# Design review: a minibinder for a DUF4368 domain-containing protein

The target is a DUF4368 domain-containing protein from Eubacteriales, and the sequence used may represent just one domain of it.

Target sequence: MYDIVLKDIREWAAMALADEQAVLEKVMEQQQVNSTVDYGLVEGKKRTIGKRLEEIDKVISRLYEDYALGRLAGTSIDNLLPKYQREQEELGKQLSALQEQSAEHDATEQNAGKWINLIRQYSNLKELNSCIINELITKILVGDKRRVNGEKVQSIEIHYRFIGNLTDSGNGETIQ

Starting binder, 66 residues: GDATIEIDFDDFAEALEESPSIPEAALYLAQEKLEDIFGQDVTIEEIIIYFVGGNKIVAEVEFEFN

The predicted pose of the binder on its target:
Amino acid sequence: MYDIVLKDIREWAAMALADEQAVLEKVMEQQQVNSTVDYGLVEGKKRTIGKRLEEIDKVISRLYEDYALGRLAGTSIDNLLPKYQREQEELGKQLSALQEQSAEHDATEQNAGKWINLIRQYSNLKELNSCIINELITKILVGDKRRVNGEKVQSIEIHYRFIGNLTDSGNGETIQ
Amino acid sequence: GDATIEIDFDDFAEALEESPSIPEAALYLAQEKLEDIFGQDVTIEEIIIYFVGGNKIVAEVEFEFN
């Protein structure tokens, strides 16, 4: 009878040896770093928002200067300033969200690289020992056996170091 | 019931020689330990096996008495 954990390690290792980039893409997709998001577009949007925020700072500074010099009535600054301050606040929120998204993507990609470098060594692994398990795996979750369409199914989640749980997103197998 | 059990990796490795998989070896040892502790049969509903480094395994177990 085969060990499902050993098989999973060998399959990922074989894939990492054959095509490291394909494995990286699968890991990034599985970690729910949005694979439909063009991170080049994210960086462009961050730059555009940054430029607009600099423009708003200049506009606000000019409003105060013109008011102090008597070129702008107080009622005009009272009408205009809140508009620019609201835009500034909204863009700040958008920029923070994009910065967080970029940071999360970069960190996930770095961790995936660490894992790929580790796992690729084990394509011919014959048996597991404590050293290998402790190097590769943080935890295994085992659920109860249940029936799905008359077949016995047991949920097993393997959580790897650096990347956590990988689901059956490629060459995985159905447990019966 | 909930329990946290510490398992020596050497005992786990021995159980693996007689078990078809890592999950089944861990379930066997956890069941044995819980039944020894409580003096009665238990049914394990869920188990989480943590590999904490060194020669120890930690199991978090959700179980019921029979």
């Amino acid at each position: 009878m085969y060990d499902i954990v050993l098989k999973d390690i060998r399959e990922w290792a074989a894939m990492a040896l054959a095509d490291e980039q394909a494995v990286l893409e699968k890991v990034m997709e599985q970690q729910q770093v949005n694979s439909t998001v063009d991170y080049g577009l994210v960086e462009g949007k961050k730059r555009t928002i940054g430029k607009r925020l600099e423009e708003i700072d200049k506009v606000i500074s000019r409003l105060y200067e013109d008011y102090a010099l008597g070129r702008l009535a107080g009622t005009s600054i009272d009408n205009l300033l809140p508009k620019y301050q609201r835009e500034q606040e909204e863009l700040g929120k958008q920029l923070s969200a994009l910065q967080e998204q970029s940071a999360e993507h970069d960190a996930t990609e770095q961790n995936a690289g660490k894992w790929i470098n580790l796992i690729r060594q084990y394509s011919n692994l014959k048996e597991l020992n404590s050293c290998i398990i402790n190097e590769l795996i943080t935890k295994i979750l085992v659920g109860d056996k249940r029936r799905v369409n008359g077949e016995k199914v047991q949920s097993i989640e393997i959580h790897y170091r650096f990347i956590g749980n990988l689901t059956d997103s490629g060459n995985g197998e159905t447990i019966q | 019931g909930d329990a946290t059990i510490e398992i020596d990796f050497d005992d786990f490795a021995e159980a693996l020689e007689e078990s078809p998989s890592i999950p089944e070896a861990a379930l066997y040892l956890a069941q044995e330990k819980l039944e020894d502790i409580f003096g009665q049969d238990v049914t394990i509903e869920e188990i989480i096996i943590y590999f904490v480094g060194g020669n120890k395994i930690v199991a978090e177990v959700e179980f019921e008495f029979n």

The site comprises a target strand from Thr138 to Val142, the loop after it carrying Asp144, a short helix around Ser130 to Asn134, and the N-terminus. The starting binder pairs its second strand with the target strand through backbone hydrogen bonds, while its two helices reach the target's short helix and N-terminus. All structures and effects on binding described here are computed predictions, not measurements.

## 1. Positions 45 and 50

Changing binder glutamate 45 to glutamine and tyrosine 50 to phenylalanine lowers predicted affinity. Glu45 sits near the like-charged target Asp144, and Tyr50 rests against target Lys139. The changes remove a charge and a hydroxyl, but the variant has no reliable placement on the target, so neither can be singled out.

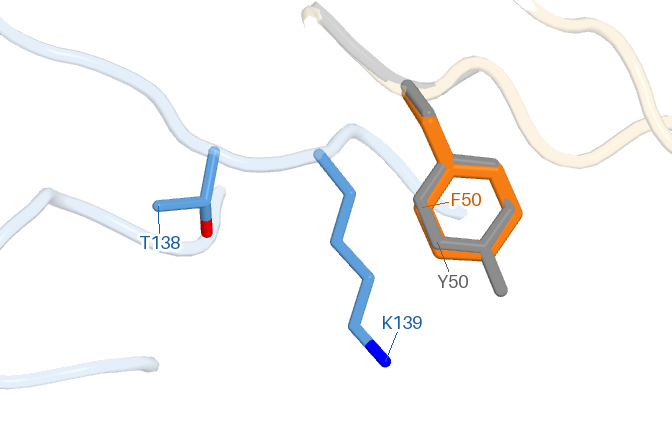
Tyrosine 50 to phenylalanine beside target Thr138 and Lys139, with the old side chain gray, the new one orange and target residues blue. In every panel, a dashed line is a polar contact in that particular model; the text follows the consensus of the predictions, so the two can differ.

## 2. Positions 9 and 22

With phenylalanine 9 to valine and isoleucine 22 to arginine, the binder ranks lower. Its Phe9, in the first helix, meets target Asn129, Ser130 and Ile133. Its Ile22, in the second, meets target Asp3, Val5 and Leu128. The new binding mode is uncertain, but shrinking one hydrophobic side chain and charging the other could both weaken packing.

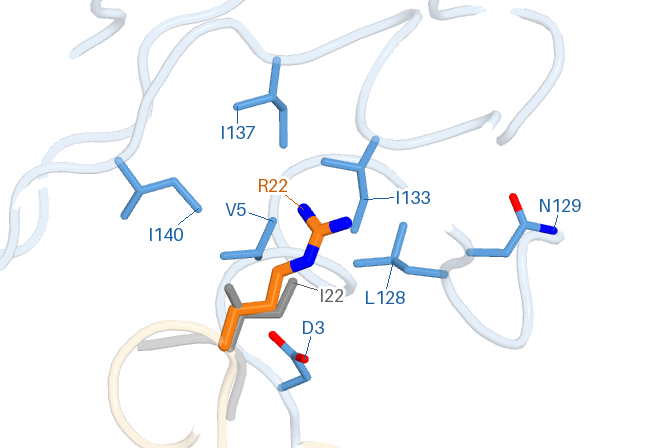
Isoleucine 22 to arginine, overlaid on the earlier pose near target Asp3, Val5 and Leu128.

## 3. Position 45

Binder glutamate 45 to asparagine, on its own, makes predicted affinity fall. A neutral amide should ease repulsion from target Asp144, yet the model cannot place this variant with confidence. Removing that charge is evidently not enough.

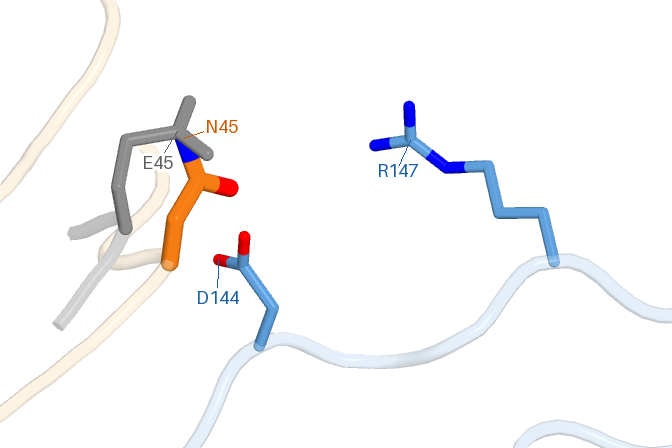
Glutamate 45 to asparagine near target Asp144 and Arg147.

## 4. Positions 45 and 49

Glutamate 45 to asparagine together with isoleucine 49 to leucine ranks higher, and both changes carry forward. Binder Asn45 only grazes target Gly143 and Asp144. Binder Leu49 keeps the backbone hydrogen bond to target Ile140, though it loses isoleucine's packing there. Binder Phe51 gains contact with target Lys139, and binder Gly53 a backbone hydrogen bond to target Asn134.

Comparison with trial 3 shows that leucine makes the difference when Asn45 is present. Branching farther from the backbone may let the strand settle better.

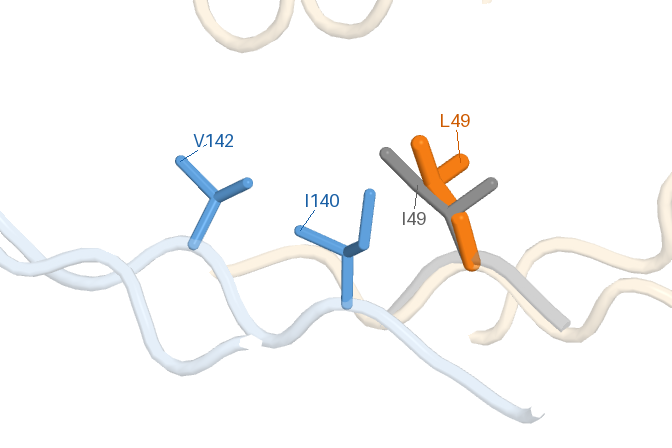
Isoleucine 49 to leucine beside target Ile140 and Val142.

## 5. Positions 9 and 50

Predicted affinity falls sharply with binder phenylalanine 9 to tyrosine and tyrosine 50 to leucine. The first adds a hydroxyl to the ring facing the target's short helix, and the second removes the ring beside target Lys139. Either might disturb the fit, but no dependable complex emerges to show which.

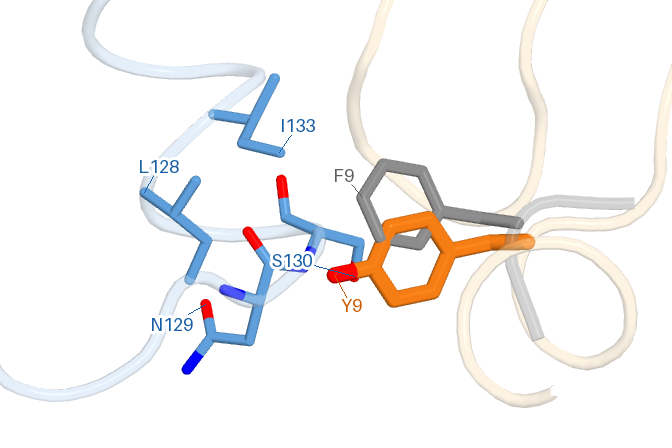
Phenylalanine 9 to tyrosine, overlaid on the earlier pose near target Asn129, Ser130 and Ile133.

## 6. Positions 16 and 54

Leucine 16 to arginine with glycine 54 to aspartate ranks far lower. In the best design so far, Leu16 only brushes target Asp3, and Gly54 makes a backbone hydrogen bond to target Asn134. Arginine might seem a natural partner for Asp3, but the variant's position is too uncertain to support a salt bridge or explain the loss.

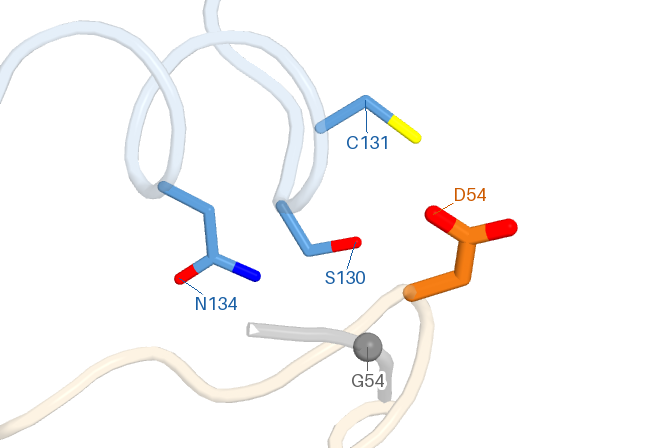
Glycine 54 to aspartate near target Ser130, Cys131 and Asn134.

## 7. Positions 46 and 54

The binder ranks lower with glutamate 46 to tyrosine and glycine 54 to asparagine. Its Tyr46 removes a like charge near target Asp144 but only skims target Val142 and Gly143. Its Asn54 loses glycine's bond to target Asn134, while its Asn55 gains a hydrogen bond to target Ser130. These exchanges do not identify which change is costly.

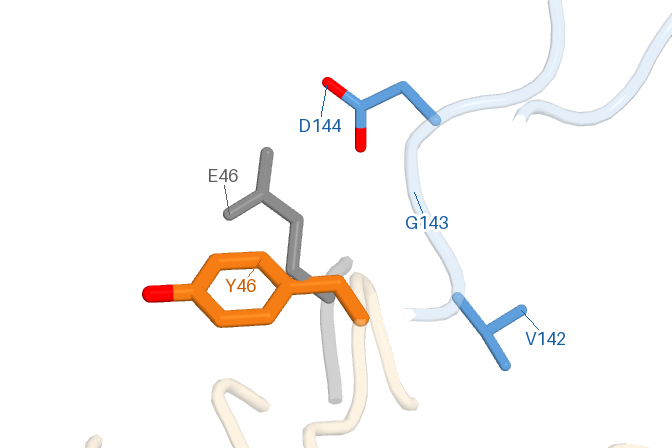
Glutamate 46 to tyrosine beside target Val142, Gly143 and Asp144.

## 8. Position 20

Predicted affinity rises with binder proline 20 to glycine, which carries forward. Proline, in the loop before the second helix, lies against target Met1, whereas glycine makes only slight contact with target Asp3. Binder Ile47 also stops packing against target Val142. The contacts do not explain the gain, though a more flexible loop may help the helices seat themselves.

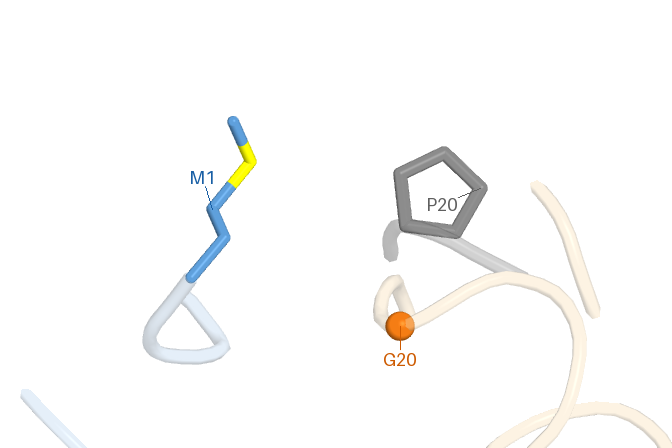
Proline 20 to glycine near target Met1.

## 9. Position 48

Binder isoleucine 48 to methionine ranks far lower. Both side chains contact target Lys139 and Leu141. Binder Glu46 gains contact with Leu141, but binder Gly53 loses its hydrogen bond to target Asn134. Isoleucine's branched shape favors a strand, so flexible methionine may hold this segment less firmly despite reaching the same partners.

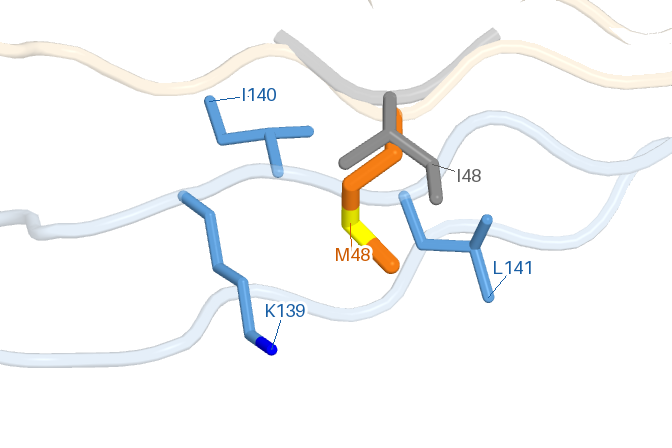
Isoleucine 48 to methionine beside target Lys139, Ile140 and Leu141.

## 10. Positions 49 and 51

Returning leucine 49 to isoleucine while changing phenylalanine 51 to histidine sends predicted affinity steeply down. Binder Phe51 lies against target Ile133, Ile137, Lys139 and Ile140, and its backbone bonds to target Thr138 and Arg161. The variant cannot be placed reliably. Polar histidine plausibly suits this largely hydrophobic patch poorly, but undoing the leucine from trial 4 may also contribute.

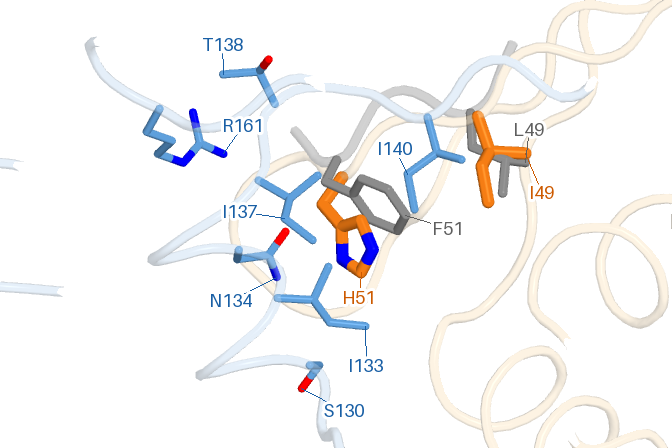
Phenylalanine 51 to histidine and leucine 49 to isoleucine, overlaid on the earlier pose near target Ile133, Ile137 and Ile140.

## 11. Position 27

Binder leucine 27 to valine leaves predicted affinity about the same and is not kept. Leucine, in the second helix, lightly touches target Lys145 and Gln154, and valine reaches only Gln154. This peripheral contact seems to matter little.

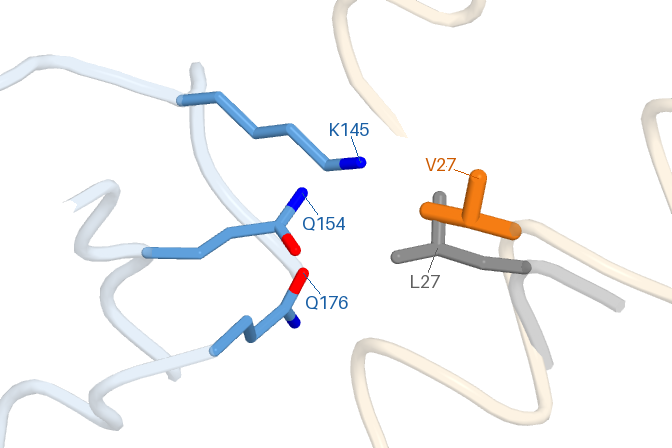
Leucine 27 to valine near target Lys145 and Gln154.

## 12. Positions 23 and 49

Proline 23 to aspartate plus leucine 49 to alanine ranks much lower. Binder Pro23 sits against target Val142 and Ile156, an unfavorable setting for a charge. Alanine could still make Leu49's backbone bond to target Ile140 but fills much less space. With no trustworthy model of the complex, both explanations remain tentative.

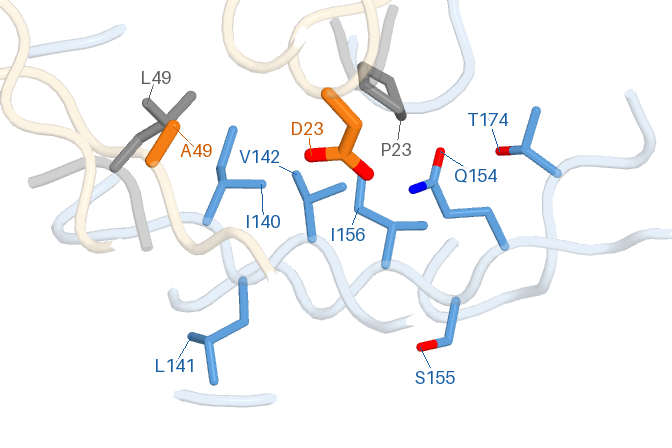
Proline 23 to aspartate and leucine 49 to alanine, overlaid on the earlier pose near target Ile140, Val142 and Ile156.

## 13. Position 46

With binder glutamate 46 to methionine, the ranking is essentially unchanged, and glutamate stays. Both residues make only glancing contact with target Val142, Gly143 and Asp144, which may be why removing the charge brings no clear benefit.

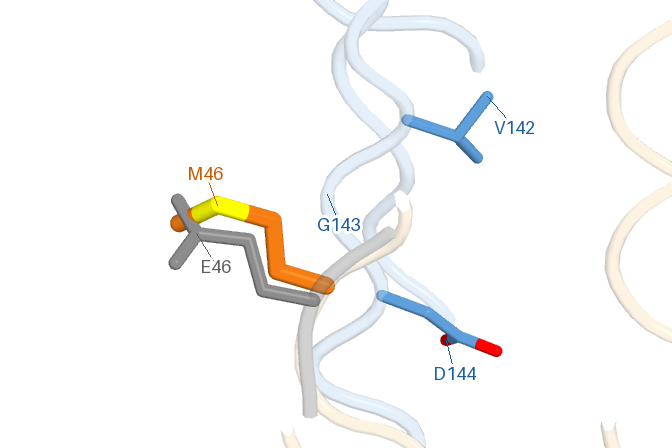
Glutamate 46 to methionine beside target Val142, Gly143 and Asp144.

## 14. Positions 49 and 50

A large fall in predicted affinity follows binder leucine 49 to tryptophan and tyrosine 50 to leucine. Tryptophan may crowd the strand pairing at target Ile140, while leucine removes the ring beside target Lys139. The binding mode is again unresolved. Leu50 also appears in trial 5, but never alone.

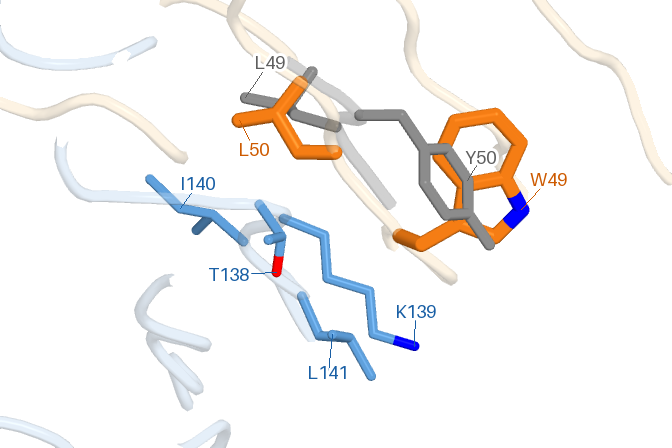
Leucine 49 to tryptophan and tyrosine 50 to leucine, overlaid on the earlier pose near target Lys139 and Ile140.

## 15. Positions 13 and 54

Alanine 13 to aspartate with glycine 54 to proline ranks higher, and both are kept. Binder Ala13 has no consistent target contact, whereas Asp13 lies against target Asn129 and Ser130 and hydrogen bonds to the serine's side chain and backbone. Binder Pro54 gives up glycine's bond to target Asn134.

Binder Phe9 trades target Asn129 and Ile133 for Cys131, Asn134 and a backbone bond to Ser130, while binder Phe51 leaves target Lys139. A carboxylate suits the start of a helix, where backbone amides are exposed, so Asp13 is a plausible source of the gain. Proline may also stiffen its loop, and the trial does not separate them.

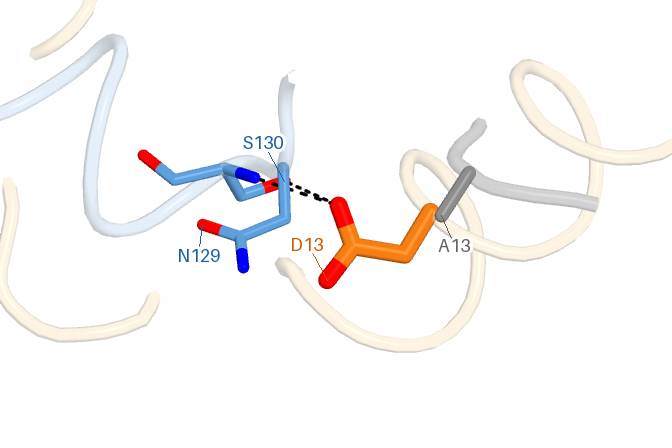
Alanine 13 to aspartate beside target Asn129 and Ser130.

## The resulting design

The best design overall carries Asp13, Gly20, Asn45, Leu49 and Pro54. It ranks far higher than the start, and its interface is predicted with confidence.

Final sequence: GDATIEIDFDDFDEALEESGSIPEAALYLAQEKLEDIFGQDVTINEIILYFVGPNKIVAEVEFEFN

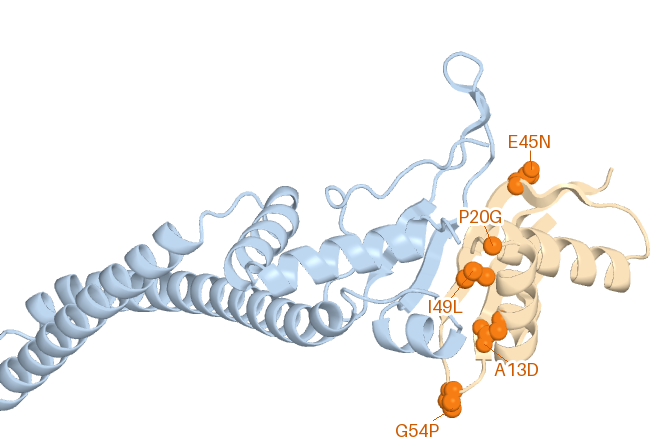
The whole final complex, with the target pale blue, the binder pale orange and side chains that differ from the start as orange spheres.

## What this target wants

The predictions favor a binder strand whose Asn45, Ile47, Leu49 and Phe51 pair through the backbone with target Asp144, Val142, Ile140 and Thr138, respectively. On the binder, they favor branched Ile48 against target Leu141, leucine at 49 alongside Asn45, and a hydrophobic ring at 51 over target Ile133, Ile137 and Ile140. Binder Tyr50 covers target Lys139, and binder Gly53 bonds to target Asn134.

Around that strand, the favored binder has aromatic Phe9 and hydrogen-bonding Asp13 at target Ser130, flexible Gly20, and nonpolar Leu16, Ile22 and Pro23 facing the target's N-terminus and Ile156. Its Glu24 forms a predicted salt bridge with target Lys145, although that position is never varied.

The clearest change to avoid is methionine at binder position 48. Charges at 16, 22 or 23, very small or bulky residues at 49, and replacements for Phe9, Tyr50 or Phe51 also rank lower, but only in paired changes. Removing negative charge near target Asp144 brings no predicted gain by itself.